A tyrosine on a β-strand, with a lysine two positions before it and a valine just after, marks this site on a Burkholderiales protein of the glyoxalase/bleomycin resistance protein/dioxygenase superfamily.

The target sequence is: MQTKINWFEIPSNDFARATRFYETLFDTTLRIEGATADLMQMAIFTSPDGDTCGCITHSEHQKPSSNGTMVYLDAGASIDTVIQRITPAGGKVYVPKTQLPDDIGYMAHFVDTEGNLIGLHAMH

The binder, a nanobody, starts as: QVQLQESGGGLVQPGGSLRLSCAASGSTFSDYAFGWYRQPPGKQREWVATIIPGGYTYYADSVKGRFAISRDNAKNTVYLQMNDLKPEDTAVYYCNAIDPEDESWGQGTQVTVSS

Modelled complex:
Amino acid sequence: MQTKINWFEIPSNDFARATRFYETLFDTTLRIEGATADLMQMAIFTSPDGDTCGCITHSEHQKPSSNGTMVYLDAGASIDTVIQRITPAGGKVYVPKTQLPDDIGYMAHFVDTEGNLIGLHAMH
Amino acid sequence: QVQLQESGGGLVQPGGSLRLSCAASGSTFSDYAFGWYRQPPGKQREWVATIIPGGYTYYADSVKGRFAISRDNAKNTVYLQMNDLKPEDTAVYYCNAIDPEDESWGQGTQVTVSS
Repeated sequence: MQTKINWFEIPSNDFARATRFYETLFDTTLRIEGATADLMQMAIFTSPDGDTCGCITHSEHQKPSSNGTMVYLDAGASIDTVIQRITPAGGKVYVPKTQLPDDIGYMAHFVDTEGNLIGLHAMH
Repeated sequence: QVQLQESGGGLVQPGGSLRLSCAASGSTFSDYAFGWYRQPPGKQREWVATIIPGGYTYYADSVKGRFAISRDNAKNTVYLQMNDLKPEDTAVYYCNAIDPEDESWGQGTQVTVSS
């Protein structure tokens, strides 16, 4: 059996603010699935073919943090395109564009509007 | 808020070495990521190196293998060891500090690499 990431969740304190941040960063629309105050709200990342991989969440049991597991989101064709949107969208560049060894591509780290530490990766 | 003060700049010959210091005060040092940036004459400020909490380091390609960033949590100080200096390394060097809530910058220290 091959190990892969099936689902990830990025928590938020302000669900609408977090959703707008990631929509701006990736120039996309997230699919909103919400419920009553007792249920988790989700803004789901979707691909053009309808596949999903994770979401922004709002719930009482998950809170934003700069500690723990870091996910690296795919920045697509150019990492520079996404990085340049971080500050105008309200985030902070934590580790700027860094070339990885052995032609693995580029990475960066940013702090989102909620205080989560998130990675970016792209081949260019 | 953290307050930052750089020191250790000066004139050095090509091939030489210099160590910059960045003293931090006013906040919890261990929670911050620290960076070094530089502004060459007539150019925009550019990133040099970053050290995150826990001590991992990241470098711009132009300085990999020549520069080393480090931190001393006991002295609340960040260092940039610069080896094999080249005229292209001439710049005002700035340190900054970032955590999820805050970003602060020092006033800069001049490094000049010249014969």

Numbering runs sequentially along each chain, with no antibody scheme. All structures here are computed, and each effect on binding is a prediction from how the modelled interface scores, with nothing measured.

At the start, binder Ala33, Ile52 and Ile98 gather around that tyrosine, target Tyr94. In the framework, Trp47 rests on target Pro96, while Asp61 and Lys64 reach target Gln99. Each mutant makes two replacements in the working design, the best nanobody so far.

## Mutant 1: positions 50 and 58

Both replacements are in CDR2: threonine 50 to asparagine and tyrosine 58 to phenylalanine. Thr50 grazes target Tyr94, Val95 and Pro96, while Tyr58 lies against target Val95 and Met107.

The modelled interface deteriorates sharply, and no reliable pose emerges. Each position loses a hydroxyl, and position 50 also trades its compact branch for an amide. Either change could be responsible. The starting nanobody remains the working design.

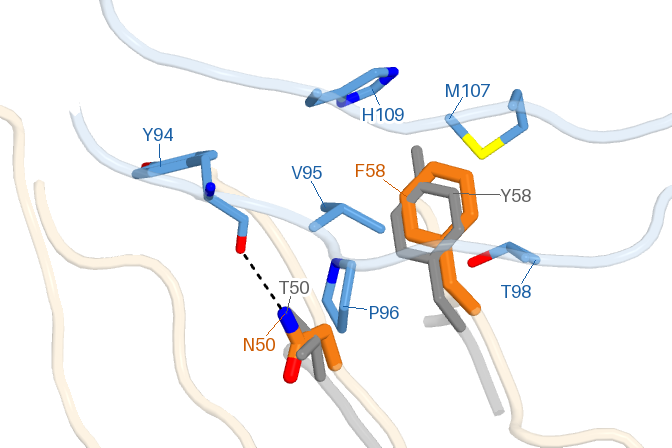
Tyrosine 58 to phenylalanine and threonine 50 to asparagine near target Tyr94, Val95 and Met107, with old side chains gray, new ones orange and target residues blue. These views use one predicted model apiece and draw its polar contacts as dashes; some don't hold up in repeat predictions, and the text doesn't count them.

## Mutant 2: positions 99 and 100

In CDR3, the replacements are aspartate 99 to arginine and proline 100 to alanine. Asp99 brushes target Lys92. Pro100 hydrogen-bonds to that lysine through its backbone and packs against target Gly115.

The predicted effect is positive, and this becomes the working design. Ala100 keeps the hydrogen bond but leaves Gly115, and Arg99 only skims target Lys92 and Val111. The pose shifts, and the contacts with target Gln99 disappear. In exchange, binder Trp47 gains target Val95, and Thr50 settles against target Tyr94, hydrogen-bonding to its backbone. The benefit may come from this reseating, though neither replacement can be credited alone.

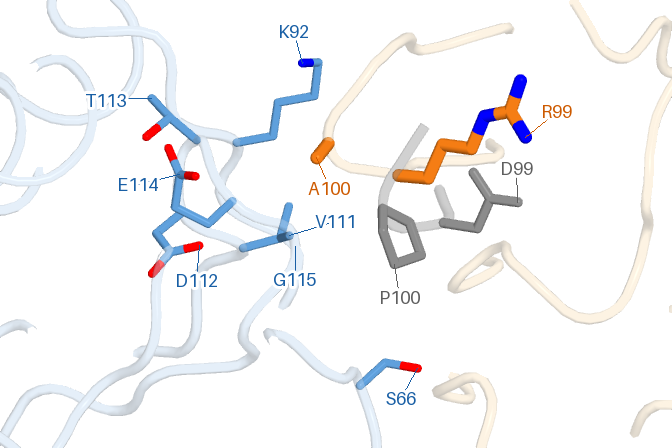
Proline 100 to alanine and aspartate 99 to arginine beside target Lys92, Val111 and Gly115.

## Mutant 3: positions 58 and 102

Next come tyrosine 58 to arginine and, in CDR3, aspartate 102 to isoleucine. Tyr58 now packs against target Val95 and His109 and hydrogen-bonds to the histidine. Asp102 has only a glancing contact with target Lys92.

This mutant is far inferior by the score, with no dependable placement, and is dropped. A flexible, charged arginine may cover the valine less well than a ring, and isoleucine removes a negative charge near the lysine.

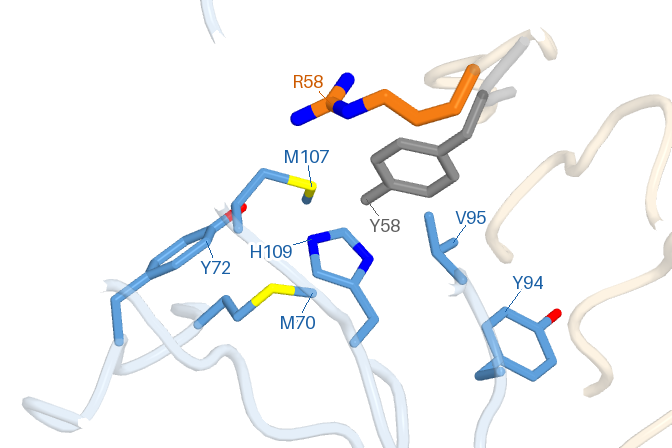
Tyrosine 58 to arginine near target Val95, Met107 and His109.

## Mutant 4: positions 56 and 98

Here tyrosine 56 to arginine in CDR2 accompanies isoleucine 98 to valine in CDR3. Tyr56 makes no consistent contact with the target, whereas Ile98 leans on target Lys92 and Tyr94.

The modelled interface improves, and both replacements are carried forward. Arg56 also finds no steady partner. Val98, one carbon smaller than isoleucine, keeps Lys92 and lets go of Tyr94. These contacts do not explain the gain.

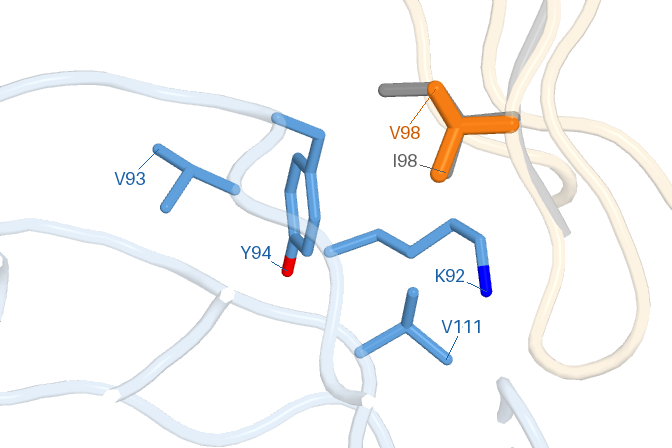
Isoleucine 98 to valine beside target Lys92 and Tyr94.

## Mutant 5: positions 52 and 98

Isoleucine 52 to valine in CDR2 is paired with valine 98 to proline. Ile52 sits against target Tyr94 and Leu117, and Val98 against target Lys92.

The predicted effect is strongly negative, leaving the pose uncertain and the working design unchanged. Proline removes a backbone NH and restricts the chain, so it may distort CDR3, although the replacement at 52 could also contribute.

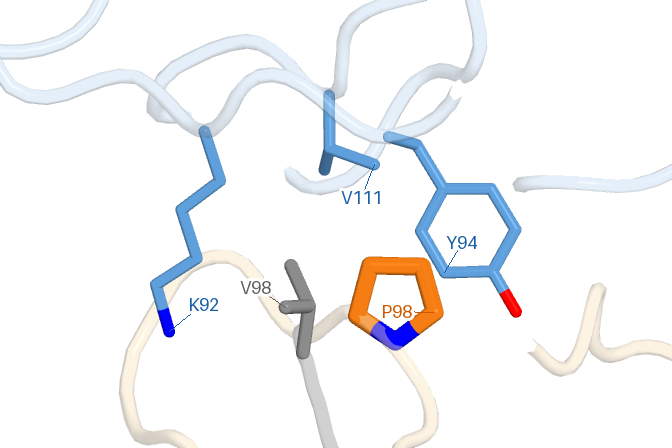
Valine 98 to proline near target Lys92, Tyr94 and Val111.

## Mutant 6: positions 52 and 58

This mutant combines isoleucine 52 to leucine with tyrosine 58 to isoleucine. Ile52 contacts target Tyr94 and Leu117, and Tyr58 covers target Val95 and His109.

By the score it is much inferior, yields no trustworthy complex and is set aside. Both new side chains are hydrophobic, so shape may matter more than oiliness: leucine branches at a different carbon, and isoleucine lacks the flat face of a ring.

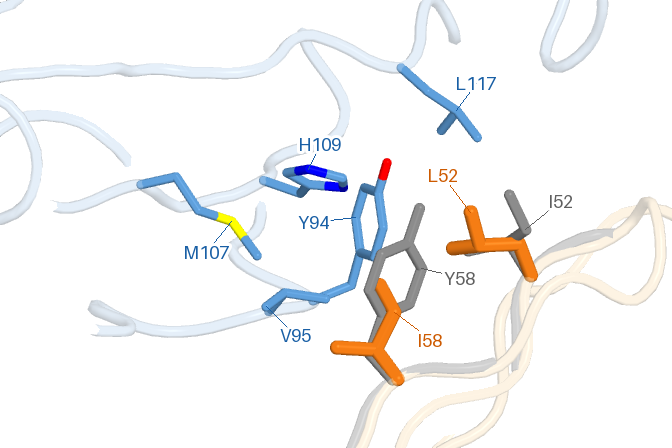
Tyrosine 58 to isoleucine and isoleucine 52 to leucine, overlaid on the earlier pose near target Tyr94, Val95, His109 and Leu117.

## Mutant 7: positions 58 and 99

The replacements are tyrosine 58 to histidine and arginine 99 to lysine. The tyrosine packs against target Val95 and His109, and the arginine lightly touches target Lys92 and Val111.

The modelled interface deteriorates badly, no pose is convincing, and the mutant is not kept. Both replacements look mild, one preserving a ring and the other a positive charge, and this pair alone cannot show which is costly.

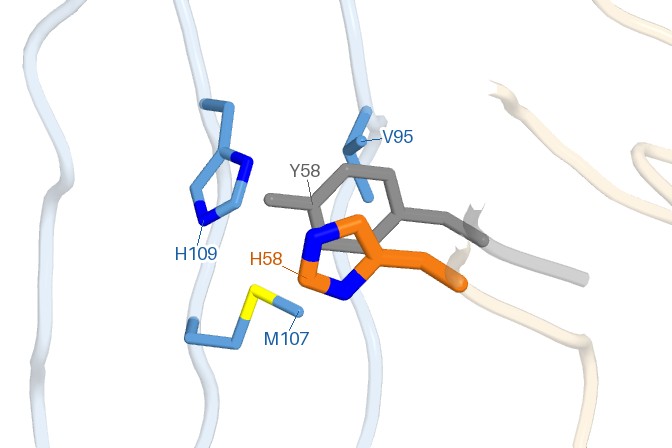
Tyrosine 58 to histidine beside target Val95, Met107 and His109.

## Mutant 8: positions 99 and 102

Arginine 99 to lysine now comes with aspartate 102 to glutamate. Both original residues skim target Lys92, and Arg99 also brushes target Val111.

The predicted effect is large and negative. With no secure pose, the working design stands. Both charges are preserved, so charge alone seems insufficient. Lys99 is shared with the previous mutant and is the natural suspect. Perhaps arginine's broad guanidinium group helps organize the loop, since its slight target contacts explain little.

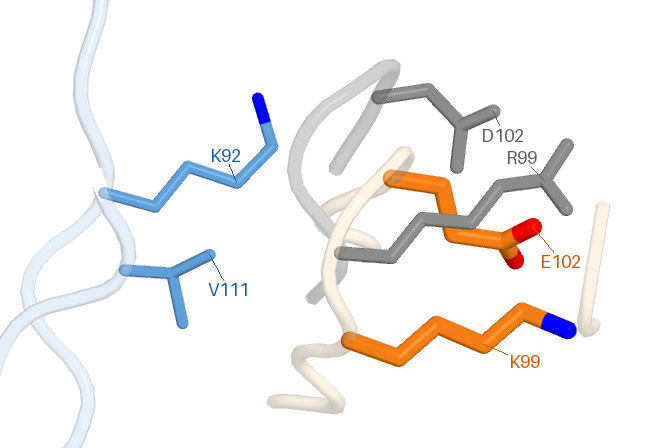
Arginine 99 to lysine and aspartate 102 to glutamate near target Lys92 and Val111.

## Mutant 9: positions 52 and 58

Isoleucine 52 to alanine is combined with tyrosine 58 to histidine. Ile52 rests on target Tyr94 and Leu117, and Tyr58 on target Val95 and His109.

This mutant is superior by the score and takes over as the working design. Ala52 only grazes Tyr94, and His58 keeps Val95 while giving up His109. Neighbouring binder Pro53 now packs against target Leu117, so smaller side chains may let CDR2 settle differently. His58 was also in mutant 7, which suggests that Lys99 was the trouble there, or that histidine needs alanine at 52.

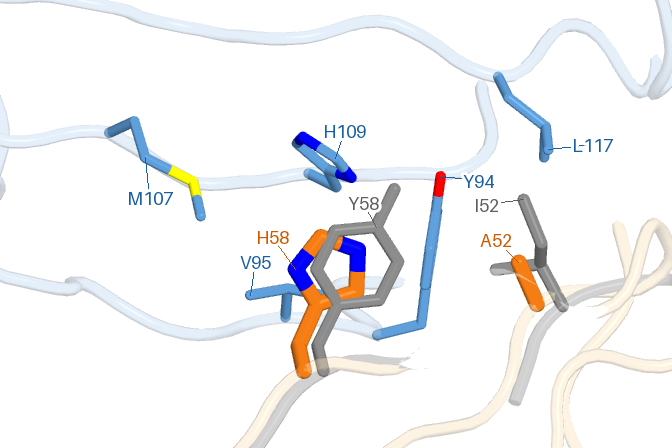
Tyrosine 58 to histidine and isoleucine 52 to alanine beside target Tyr94, Val95, His109 and Leu117.

## Mutant 10: positions 53 and 99

This pair is proline 53 to asparagine and arginine 99 to glutamate. Pro53 lies against target Ser66 and Leu117, while Arg99 remains at the margin of target Lys92 and Val111.

The modelled interface deteriorates greatly, losing any well-defined pose, and the pair is discarded. Asparagine puts a polar amide where a rigid, nonpolar ring met the leucine, which probably suits it poorly. The charge reversal at 99 may add to the loss.

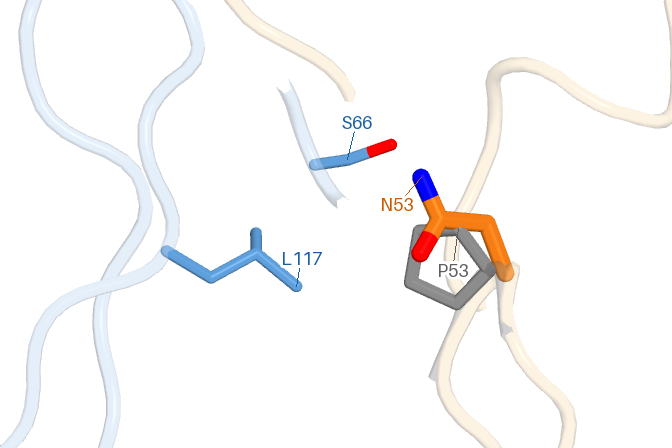
Proline 53 to asparagine, overlaid on the earlier pose near target Ser66 and Leu117.

## Mutant 11: positions 52 and 98

Alanine 52 to phenylalanine is joined by valine 98 to isoleucine. Ala52 just reaches target Tyr94, and Val98 contacts target Lys92.

The result is far inferior by the score and cannot be placed reliably, so the working design stays. Isoleucine was accommodated at 98 in earlier designs, making the phenylalanine the likelier cause. Its ring may crowd Tyr94.

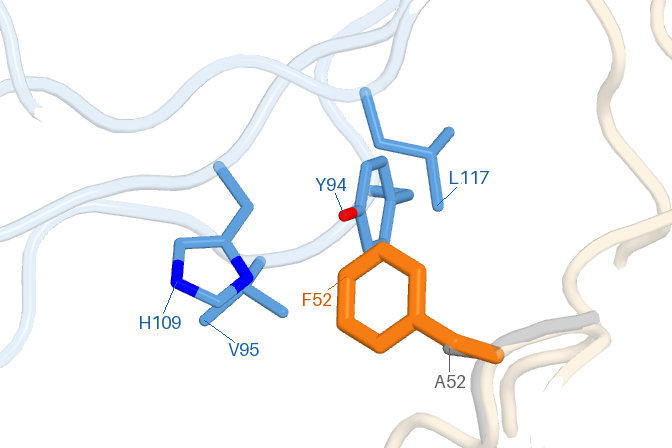
Alanine 52 to phenylalanine, overlaid on the earlier pose near target Tyr94 and Leu117.

## Mutant 12: positions 58 and 100

Two starting residues return, through histidine 58 to tyrosine and alanine 100 to proline. His58 sits on target Val95, and the backbone of Ala100 hydrogen-bonds to target Lys92.

The predicted effect is heavily negative, with no credible pose, and neither reversion is kept. Both residues were tolerated at the start, so their fit seems to depend on context. The shifted pose may no longer suit a larger ring at 58 or a stiffer CDR3.

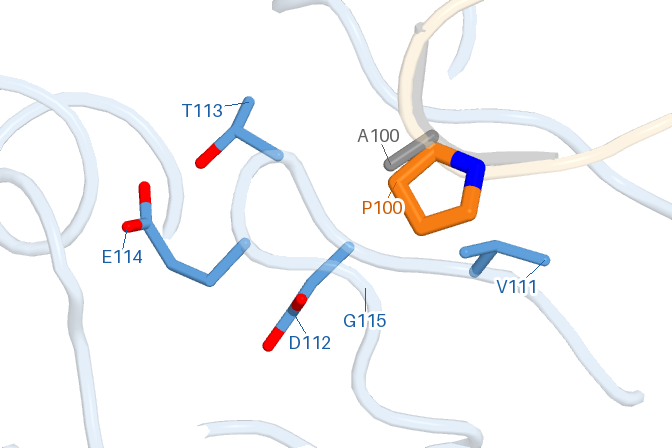
Alanine 100 to proline, overlaid on the earlier pose near target Val111, Glu114 and Gly115.

## Mutant 13: positions 58 and 101

Histidine 58 to asparagine comes with glutamate 101 to phenylalanine in CDR3. His58 packs against target Val95, and Glu101 brushes target Lys92.

The modelled interface deteriorates severely and the placement becomes unreliable, so nothing is carried forward. Asparagine offers the valine less surface than a ring does, while phenylalanine removes an acid near the lysine. Either could matter.

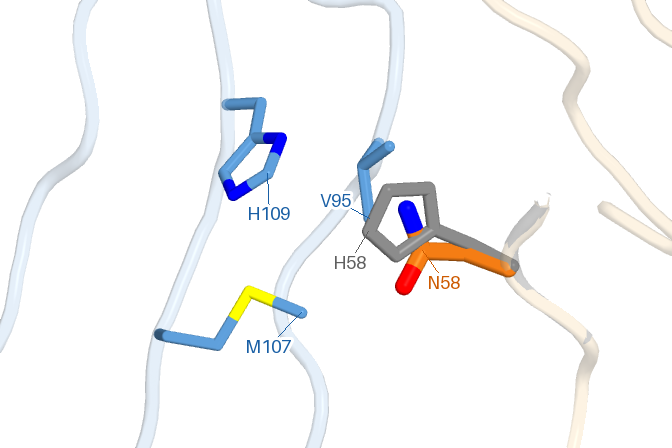
Histidine 58 to asparagine, overlaid on the earlier pose near target Val95, Met107 and His109.

## Mutant 14: positions 50 and 103

Here the replacements are threonine 50 to glutamine and, in CDR3, glutamate 103 to isoleucine. Thr50 hydrogen-bonds to the backbone of target Tyr94 and packs against both it and Val95. Glu103 lies against target Lys92.

By the score this mutant is greatly inferior. It has no settled pose and is left behind. Glutamine may be too long for threonine's close hydrogen bond, and isoleucine cannot complement the lysine's charge.

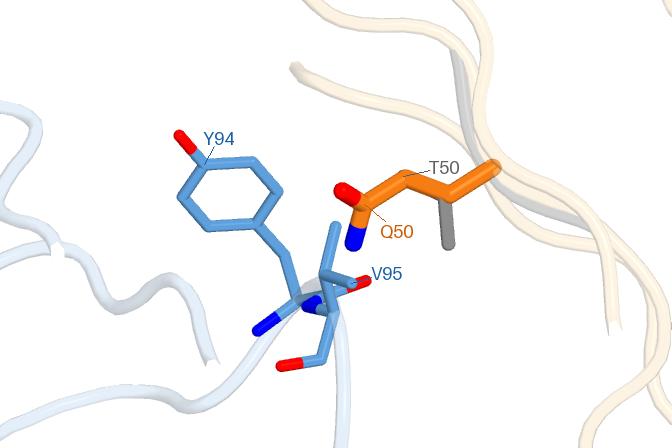
Threonine 50 to glutamine, overlaid on the earlier pose near target Tyr94 and Val95.

## Mutant 15: positions 53 and 100

Proline 53 to arginine is paired with alanine 100 to glutamate. Pro53 contacts target Ser66 and Leu117, and Ala100 makes its backbone hydrogen bond to target Lys92.

A large negative effect is predicted, without a clear pose, and the working design is retained. Arginine gives up the compact ring against Leu117, and glutamate may bring its charge too near the target loop carrying Asp112 and Glu114.

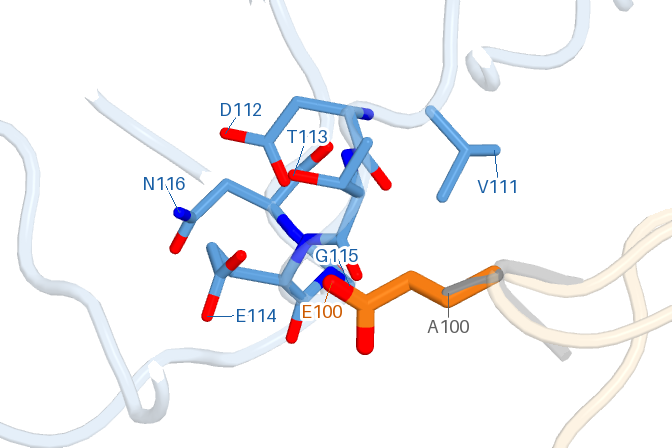
Alanine 100 to glutamate, overlaid on the earlier pose near target Asp112, Glu114 and Gly115.

## Mutant 16: positions 50 and 99

Threonine 50 to asparagine is combined with arginine 99 to histidine. Thr50 packs against target Tyr94 and Val95 and hydrogen-bonds to the Tyr94 backbone, while Arg99 skims target Lys92 and Val111.

The modelled interface deteriorates steeply, no pose is dependable, and the mutant is dropped. Every amide tried at 50 has accompanied a large loss, as has every departure from Arg99, so both positions look sensitive, though neither is tested alone.

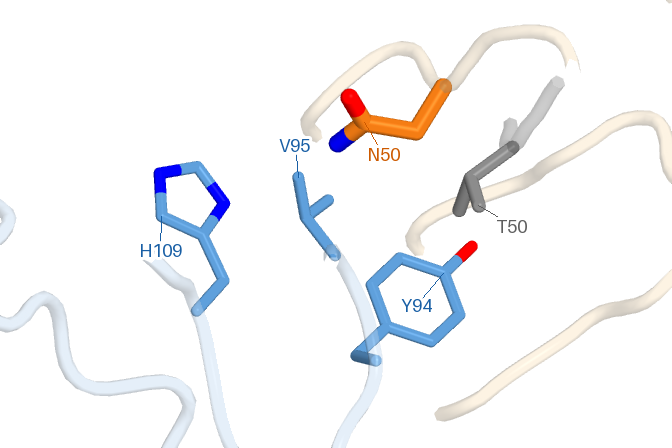
Threonine 50 to asparagine beside target Tyr94, Val95 and His109.

## What this target wants

The best design is mutant 9, which carries Ala52, Arg56, His58, Val98, Arg99 and Ala100. It is far superior to the start by the score, and its interface is predicted with confidence.

Its sequence is: QVQLQESGGGLVQPGGSLRLSCAASGSTFSDYAFGWYRQPPGKQREWVATIAPGGRTHYADSVKGRFAISRDNAKNTVYLQMNDLKPEDTAVYYCNAVRAEDESWGQGTQVTVSS

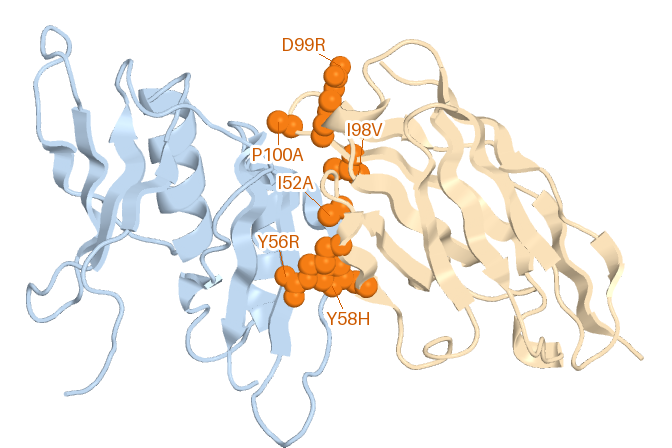
The whole final complex, with the target pale blue, the binder pale orange and side chains that differ from the start as orange spheres.

The predictions favor a binder fitted closely along the target stretch from Lys92 to Pro96. Target Tyr94 is met by small side chains: Ala33, and Thr50, which both packs and hydrogen-bonds to its backbone. Target Val95 takes the flat rings of Trp47 and His58, with the tryptophan also covering target Pro96. The compact ring of Pro53 meets target Ser66 and Leu117, with a small alanine beside it at 52.

In CDR3, the predictions favor surrounding target Lys92 with a modest hydrophobe at 98, a backbone hydrogen bond from alanine at 100 and glutamate at 103. Arg99 and the acids at 101 and 102 seem worth keeping despite their slight contacts.

The modelled losses argue against amides at 50, a large ring at 52, polar replacements at 53, side chains without a ring at 58, new prolines in CDR3 and glutamate at 100. Since every replacement came with a partner, each of these warnings is an inference.